Biochemist: The target is a NUDIX domain-containing protein from Acinetobacter: MSKLKISTPIVGVGVMVIDCENRVLLGHRIKTGETPTWCFAGGKIEAHESLAVSASRELFEETNLKIDHSQLKPFVVMLNHESPRVNITTGLFVQFTSDDIKQHLKVTEPHIFESWKWFSLDELPVNLFAETEVMLQFWKKQKINPNFSVYPITL

The starting binder is a 118-residue nanobody: EVQLVESGGGLVQPGGSLRLSCAASGFLFGYRAMSWVRQAPGKGLEWIGRISYRSITDYNPSLKSLVTISRDNSKNTLYLQMNSLRAEDTATYYCAREASRTDDLDYWGQGTTVTVSS

This is the structural model for those sequences.
């Protein structure tokens, strides 16, 4: 009997967008069959993409924000040891110098994301997606969730 | 509001060829990876292959010689070309959209039926 088999590693990106007031953009993920969490924009890489191109594509696809891939800077690689598959996520960031781009922000996939909101790093929501939480812990130089290995990227 | 509509199924003789189409609407088709899946009568689902938004394909090794997946982003259309068809290729053929963060297929078409028979 044939089965759908997809047993390859998961390789993805998470995108930390930081505004002029040092707030980060998080989406309230409400996808059916999952416990709701707040997460960065992101997703799986595709063949022949750089990490920055993947991050730019996923950010636009999920938020309608158009950010050139040259502005997206990788800063951390995370290995999730709780995943039953090899699961690697690269965190990238971009810092806005003006608020003009915020006017284009919208929910593009309302069956997956209820909303996109800006949060102060001191007032983050409590139900963060695991990779999002680890990216923020790394960024804030806090103790890392012990179920992850993290690898800094020095630019 | 996401819609995927397959077409082009029908009766074809052994050794024949057929091209299926999948019309997509309600999402940014040009940014999404897509898959074809089939189900023969009384059998389970069989993944045929996928195509990335940049037209990079990956196929089920057992079907690789028989199929070609392509897309036209200007027409929001996914294609499956099948050649040298055999009776065992009789199935309902589905197009499906891949989730951005997992291997799951999050939206499916209704399917189009292909019958390979003399």
């Amino acid at each position: 009997m044939s089965k759908l088999k997809i047993s390859t590693p998961i390789v993805g990106v998470g995108v930390m967008v930081i505004d002029c007031e040092n707030r980060v953009l998080l989406g309230h993920r409400i996808k059916t069959g999952e416990t709701p969490t707040w997460c960065f924009a992101g997703g799986k890489i595709e063949a022949h993409e750089s990490l920055a191109v993947s991050a730019s594509r996923e950010l636009f696809e999920e938020t309608n924000l158009k950010i050139d891939h040259s502005q997206l800077k990788p800063f951390v690689v995370m290995l999730n040891h709780e995943s039953p598959r090899v699961n690697i996520t690269t965190g990238l960031f971009v810092q806005f110098t003006s608020d003009d781009i915020k006017q284009h922000l919208k929910v593009t996939e309302p069956h997956i994301f209820e909303s996109w909101k800006w949060f102060s790093l001191d007032e983050l929501p409590v139900n963060l997606f695991a990779e999002t939480e680890v990216m923020l812990q790394f960024w804030k130089k806090q103790k890392i969730n012990p179920n992850f290995s993290v690898y800094p990227i020095t630019l | 509001e996401v819609q995927l509509v397959e077409s082009g199924g029908g009766l074809v003789q052994p050794g024949g060829s057929l091209r299926l189409s999948c019309a997509a609407s309600g999402f940014l088709f040009g940014y999404r990876a897509m898959s074809w899946v089939r189900q023969a009568p009384g059998k389970g689902l069989e993944w045929i292959g996928r195509i990335s938004y940049r037209s990079i394909t990956d196929y089920n090794p057992s079907l690789k010689s028989l199929v070609t997946i392509s897309r036209d982003n200007s027409k929001n259309t996914l294609y499956l070309q099948m050649n040298s068809l055999r009776a065992e290729d009789t199935a309902t053929y589905y197009c499906a959209r891949e989730a951005s963060r997992t291997d799951d297929l999050d939206y499916w078409g209704q399917g189009t039926t292909v019958t390979v028979s003399s």

With residues numbered sequentially along each chain, how does it sit?

Structural biologist: Every structure and outcome here is a computed prediction, not a laboratory measurement. The nanobody covers a largely acidic surface. In CDR1, Tyr31 lies against the target helix bearing Arg57, Phe60 and Glu61, while Arg32 forms salt bridges with target Glu61 and Glu109. CDR2 meets the target loop from Glu46 to Glu49, and CDR3 runs along the target's Gly42 to Lys44 strand.

Biochemist: How should the R50T variant rank against the starting design?

Structural biologist: Below it in predicted binding. The binder's Arg50, in CDR2, forms a salt bridge with target Glu46. Threonine is short and neutral, so it presumably loses that pairing, and the variant cannot be placed reliably.

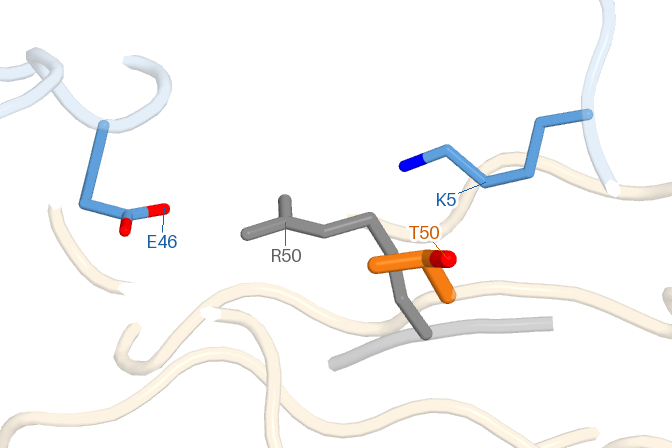
R50T near target Lys5 and Glu46, with the old side chain gray, the new one orange and target residues blue. Only one of the repeated predictions is pictured each time, with dashes for its possible hydrogen bonds; a bond that most other predictions lack is treated as absent in the text.

Biochemist: After I56T, how well does the nanobody bind?

Structural biologist: Less well than before, the prediction suggests. Ile56 in CDR2 rests against target His48, and a smaller, more polar threonine may cover that ring poorly. Its own contacts are uncertain.

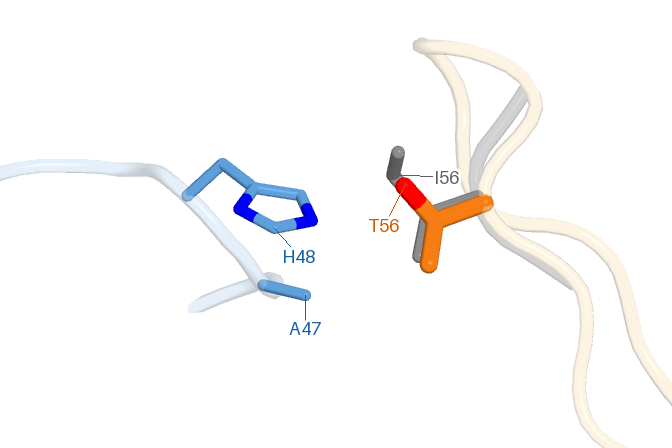
I56T beside target Ala47 and His48.

Biochemist: How would you categorise Y31F, S52D and D58Y together?

Structural biologist: As affinity-reducing in the prediction, with no dependable pose. Binder Tyr31 loses its hydroxyl beside the target helix, Ser52 becomes acidic near target Glu46, and Asp58 has no consistent partner to lose. Charge repulsion is plausible, but this round cannot separate the three.

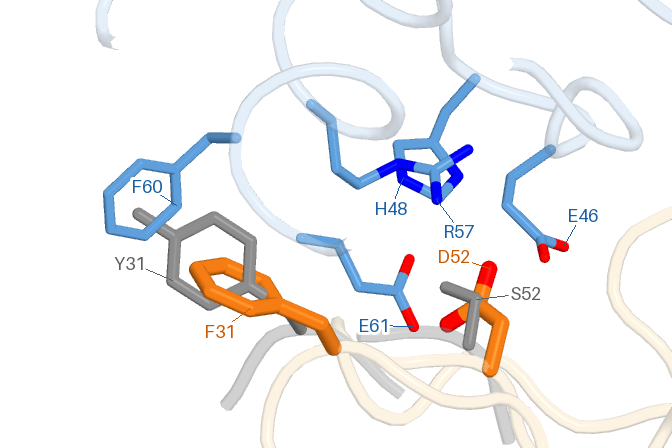
Y31F and S52D with target Glu46, Arg57, Phe60 and Glu61.

Biochemist: Where does D103Y rank against the starting design?

Structural biologist: Far above it in predicted binding, so it becomes the current lead. Asp103 in CDR3 forms salt bridges with target Lys44 and Arg85. Tyrosine trades them for packing against target Thr8, Ile10 and Lys44, and binder Ser100 gains a backbone hydrogen bond to that lysine. I infer that this partly nonpolar patch suits a broad ring better than a small charged group.

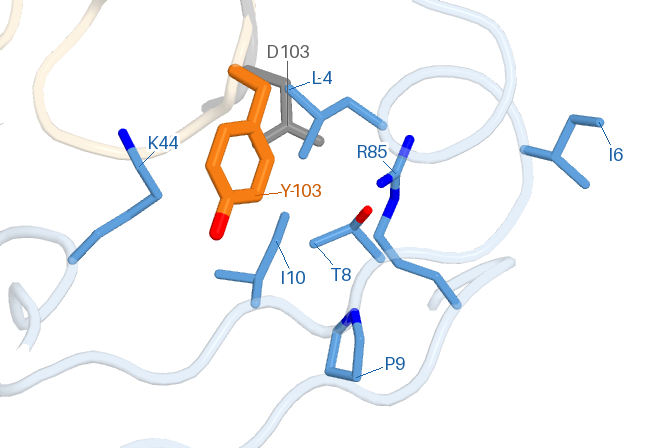
D103Y among target Thr8, Ile10, Lys44 and Arg85.

Biochemist: How well does that lead bind after E98D, Y103V and Y107H?

Structural biologist: Much less well, by prediction, and its placement becomes unclear. All three lie in CDR3. Shortening Glu98 could break its salt bridge to target Lys44, valine offers less packing surface than Tyr103, and Tyr107 only grazes target His111. The blame could be shared.

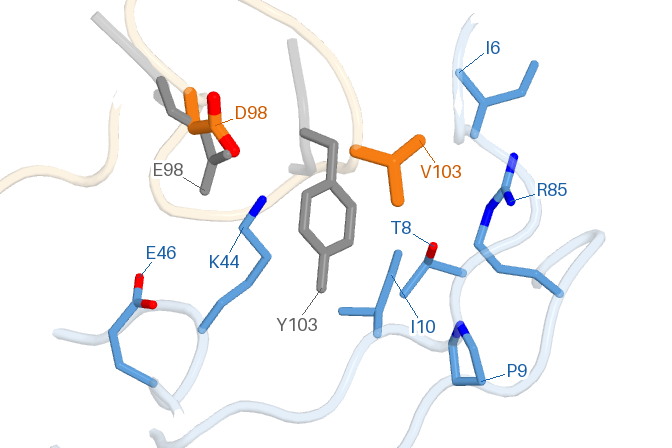
Y103V and E98D near target Thr8, Ile10, Lys44 and Glu46.

Biochemist: Is T102L affinity-enhancing, reducing or neutral?

Structural biologist: It is predicted to reduce affinity. This CDR3 position keeps its backbone hydrogen bond to target Lys44, and leucine adds packing against target Ile10. Binder Tyr103 also gains a hydrogen bond to the target's Pro9 backbone, and binder Asp104 a salt bridge to target Lys31. These gains leave the decline unexplained.

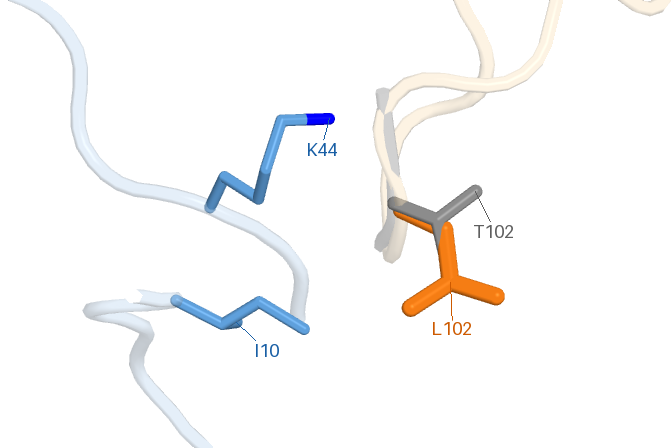
T102L beside target Ile10 and Lys44.

Biochemist: How does a variant with S52R, D58E and Y103D compare with the current lead?

Structural biologist: It falls far below in predicted binding, without a trustworthy pose. Reverting binder Tyr103 removes the ring lying on target Thr8, Ile10 and Lys44, which probably contributes, given its earlier benefit alone. The two CDR2 mutations replace residues with little target contact, and their share is unknown.

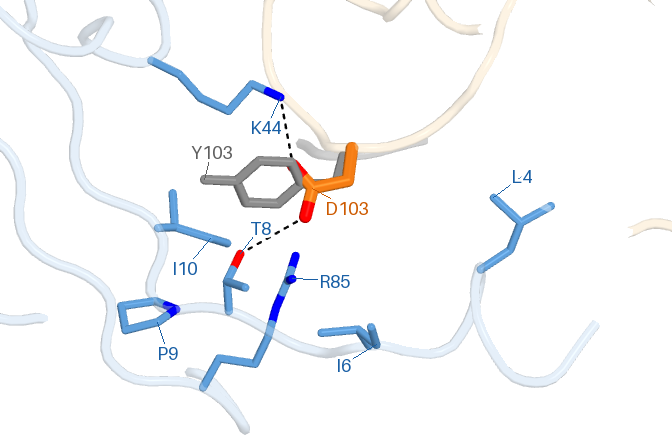
Y103D among target Thr8, Ile10, Lys44 and Arg85.

Biochemist: What happens to binding after S52R, R97Y and T102Y?

Structural biologist: It is expected to be much weaker. Binder Arg97 loses the charge that pairs with target Glu109. Bulky residues also replace binder Ser52, near target Glu46, and Thr102, whose backbone bonds to target Lys44. Lost attraction and crowding are both possible, but no reliable arrangement emerges to distinguish them.

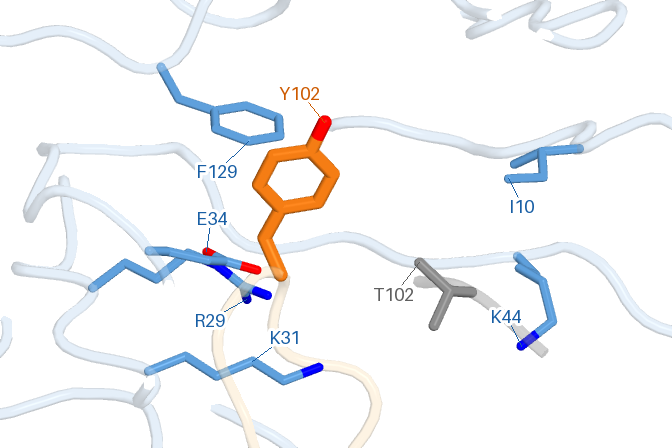
T102Y laid onto the earlier design's pose, near target Ile10, Arg29, Lys44 and Phe129.

Biochemist: Which category does S52D alone fall into?

Structural biologist: Strongly affinity-reducing, as modelled. Binder Ser52 only brushes target Glu46, and aspartate puts a second negative charge beside it. Repulsion likely outweighs a new hydrogen bond from binder Arg54 to the target's Ala47 backbone.

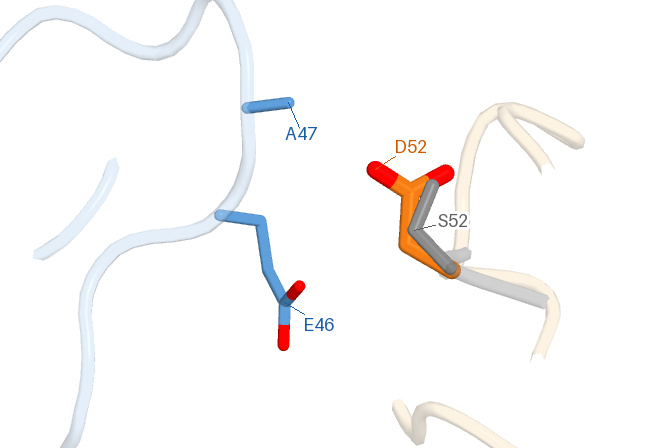
S52D beside target Glu46 and Ala47.

Biochemist: Where do L28Y, Y31L and R101L together rank?

Structural biologist: Above the current lead in predicted binding, so all three are carried forward with D103Y. In CDR1, Tyr28 keeps leucine's contacts with target Phe60 and Glu61 and adds a hydrogen bond to target Asn64. Leu31 covers the same helix residues as the tyrosine it replaces.

In CDR3, losing Arg101 removes a salt bridge to target Glu62 and hydrogen bonds to the target backbone at Phe40 and Gly42, but also a positive charge close to target Arg29. Leucine instead nestles against that arginine and target Phe129. Relieved repulsion, new packing and the added hydrogen bond could each help, though no mutation is tested separately.

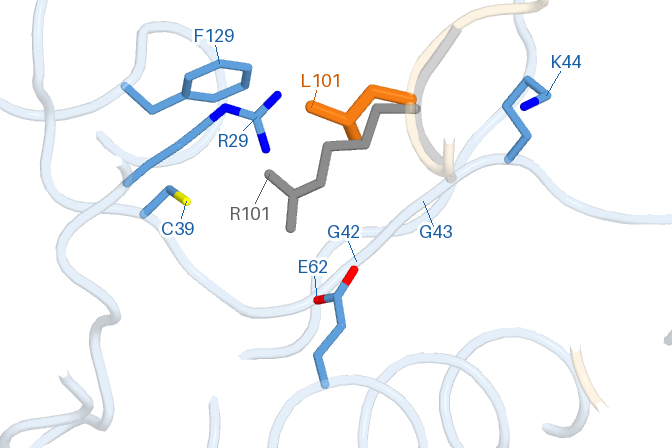
R101L among target Arg29, Gly42, Glu62 and Phe129.

Biochemist: How well does this new lead bind after R32H, I56M and L101F?

Structural biologist: Far less well, according to the prediction, which finds no settled pose. Histidine, mostly neutral, is unlikely to sustain binder Arg32's salt bridges to target Glu61 and Glu109. The other mutations reshape side chains that fit against target His48, Arg29 and Phe129, so they may also contribute.

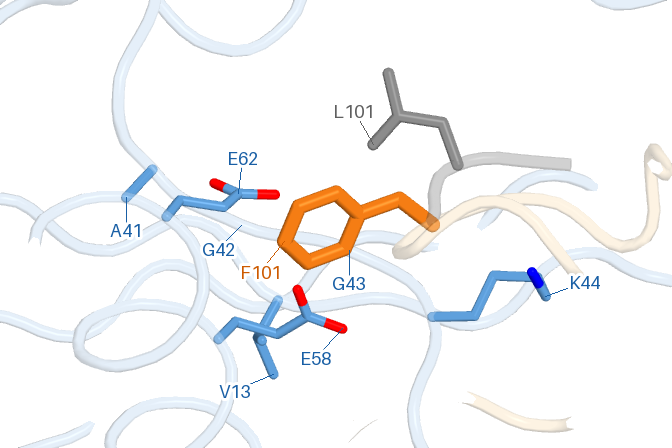
L101F superimposed on the earlier design's pose, near target Gly42, Lys44, Glu58 and Glu62.

Biochemist: How would you classify S100L, T102D and D104S?

Structural biologist: As sharply reducing predicted affinity, with the new contacts unresolved. Binder Ser100 hydrogen-bonds to target Gly42, Lys44, Glu58 and Glu62, and leucine brings bulk without a hydroxyl into that polar site. That is a reasonable suspect, although binder Thr102, which bonds to target Lys44, changes too, as does Asp104, which lacks a regular partner.

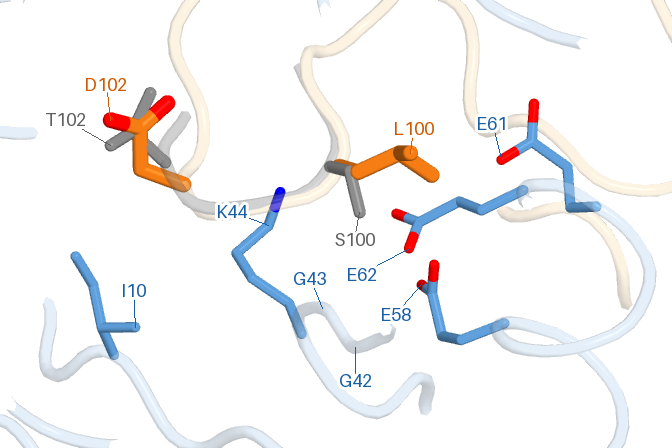
S100L and T102D laid onto the earlier design's pose, with target Gly42, Lys44, Glu58 and Glu62.

Biochemist: How should R32E rank against the current lead?

Structural biologist: Far below it in computed binding. Binder Arg32 pairs with target Glu61 and Glu109, so reversing its charge probably turns attraction into repulsion. The variant has no convincing placement.

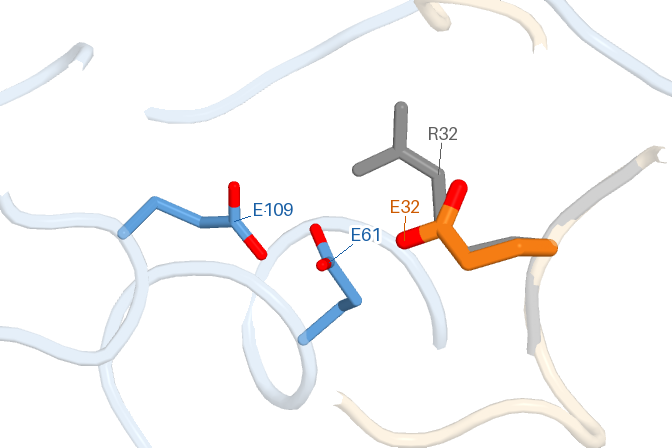
R32E superimposed on the earlier design's pose, beside target Glu61 and Glu109.

Biochemist: And how does the nanobody bind after L31F?

Structural biologist: Much less well, in the prediction. Like leucine, the binder's Phe31 contacts target Arg57, Phe60 and Glu61, while binder Ile56 and Tyr107 gain packing against target Ala47 and His111, respectively. The contacts do not explain the loss. Size alone is a doubtful explanation too, since earlier leads accommodate tyrosine here.

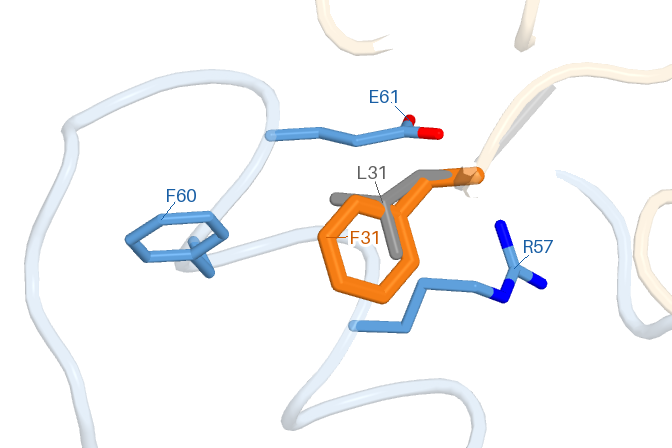
L31F against target Arg57, Phe60 and Glu61.

Biochemist: What is the effect on affinity of Y28L, Y53F and L105F?

Structural biologist: A large predicted reduction, with an uncertain pose. Binder Tyr28 and Tyr53 hydrogen-bond to target Asn64 and Glu49, respectively, and neither replacement has a hydroxyl. Losing those bonds may matter. Binder Leu105 makes no persistent target contact, but enlarging it could disturb CDR3.

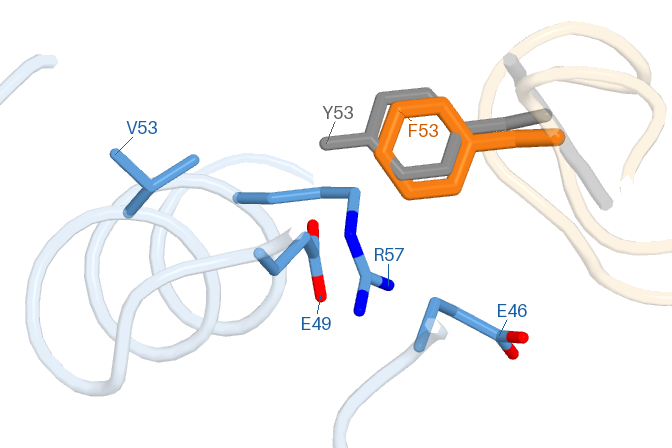
Y53F among target Glu46, Glu49, Val53 and Arg57.

Biochemist: Where would you place Y53Q, S100R and L101H relative to the current lead?

Structural biologist: Far below it in expected binding. The binder loses Tyr53's ring against target Glu46, Glu49 and Arg57, Ser100's hydroxyl, and Leu101's nonpolar contact with target Arg29 and Phe129. Arginine might seem suited to target Glu58 and Glu62, yet it may be too large for serine's site. With three mutations and no reliable pose, that remains conjecture.

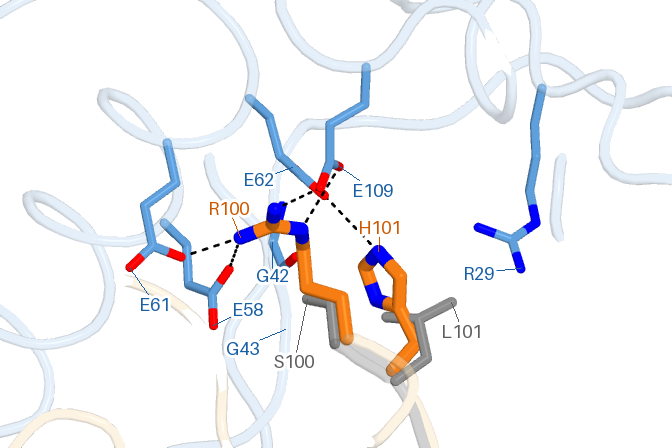
S100R and L101H near target Arg29, Gly42, Glu58 and Glu62.

Biochemist: After R32K, how well does it bind?

Structural biologist: It is predicted to bind much less well. The binder's Lys32 retains the packing against target Glu61 and both salt bridges, but binder Ser100 loses hydrogen bonds to the target's Gly42 backbone and Glu62. Charge alone seems insufficient: arginine's reach and flat, branched tip may help hold the neighbouring interface in position.

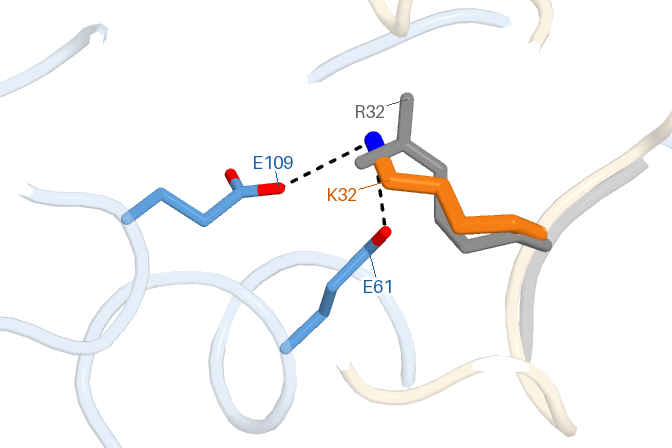
R32K beside target Glu61 and Glu109.

Biochemist: Which design comes out best overall?

Structural biologist: The one carrying L28Y, Y31L, R101L and D103Y. Its predicted binding is far better than the starting design's, and its interface is modelled with confidence. Its sequence is: EVQLVESGGGLVQPGGSLRLSCAASGFYFGLRAMSWVRQAPGKGLEWIGRISYRSITDYNPSLKSLVTISRDNSKNTLYLQMNSLRAEDTATYYCAREASLTYDLDYWGQGTTVTVSS

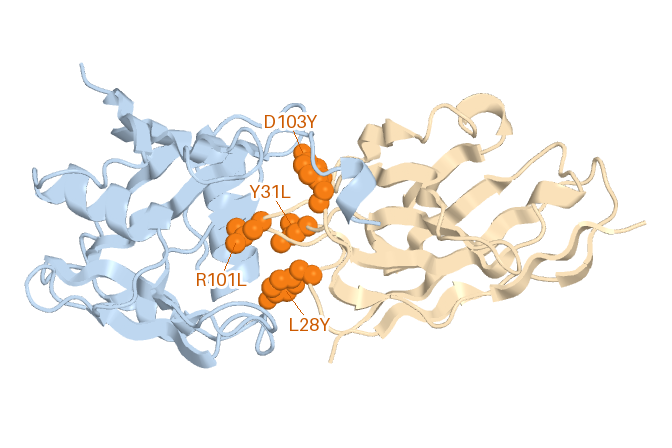
The whole final complex, with the target pale blue, the binder pale orange and side chains that differ from the start as orange spheres.

Biochemist: So what does this target want from a binder?

Structural biologist: The predictions favor a polar core with packing around it. The clearest gain is binder Tyr103, whose ring lies against target Lys5, Thr8 and Lys44 in the final design. Single mutations also support binder Arg32 facing target Glu61 and Glu109, binder Arg50 facing target Glu46, and a nonpolar Ile56 against target His48.

Evidence from combined mutations is less specific. It favors the binder's Tyr28 and Leu31 along the target helix, together with Leu101 against target Arg29 and Phe129. It also suggests keeping the binder's small, hydrogen-bonding Ser100, its Tyr53, and the salt bridges from Arg97 and Glu98.

On the binder, the predictions argue against acidic residues at 32 or 52, lysine at 32, threonine at 50 or 56, phenylalanine at 31 and leucine at 102. Those last two add contacts and still lower predicted affinity, so extra contacts alone are a poor reason to keep a mutation.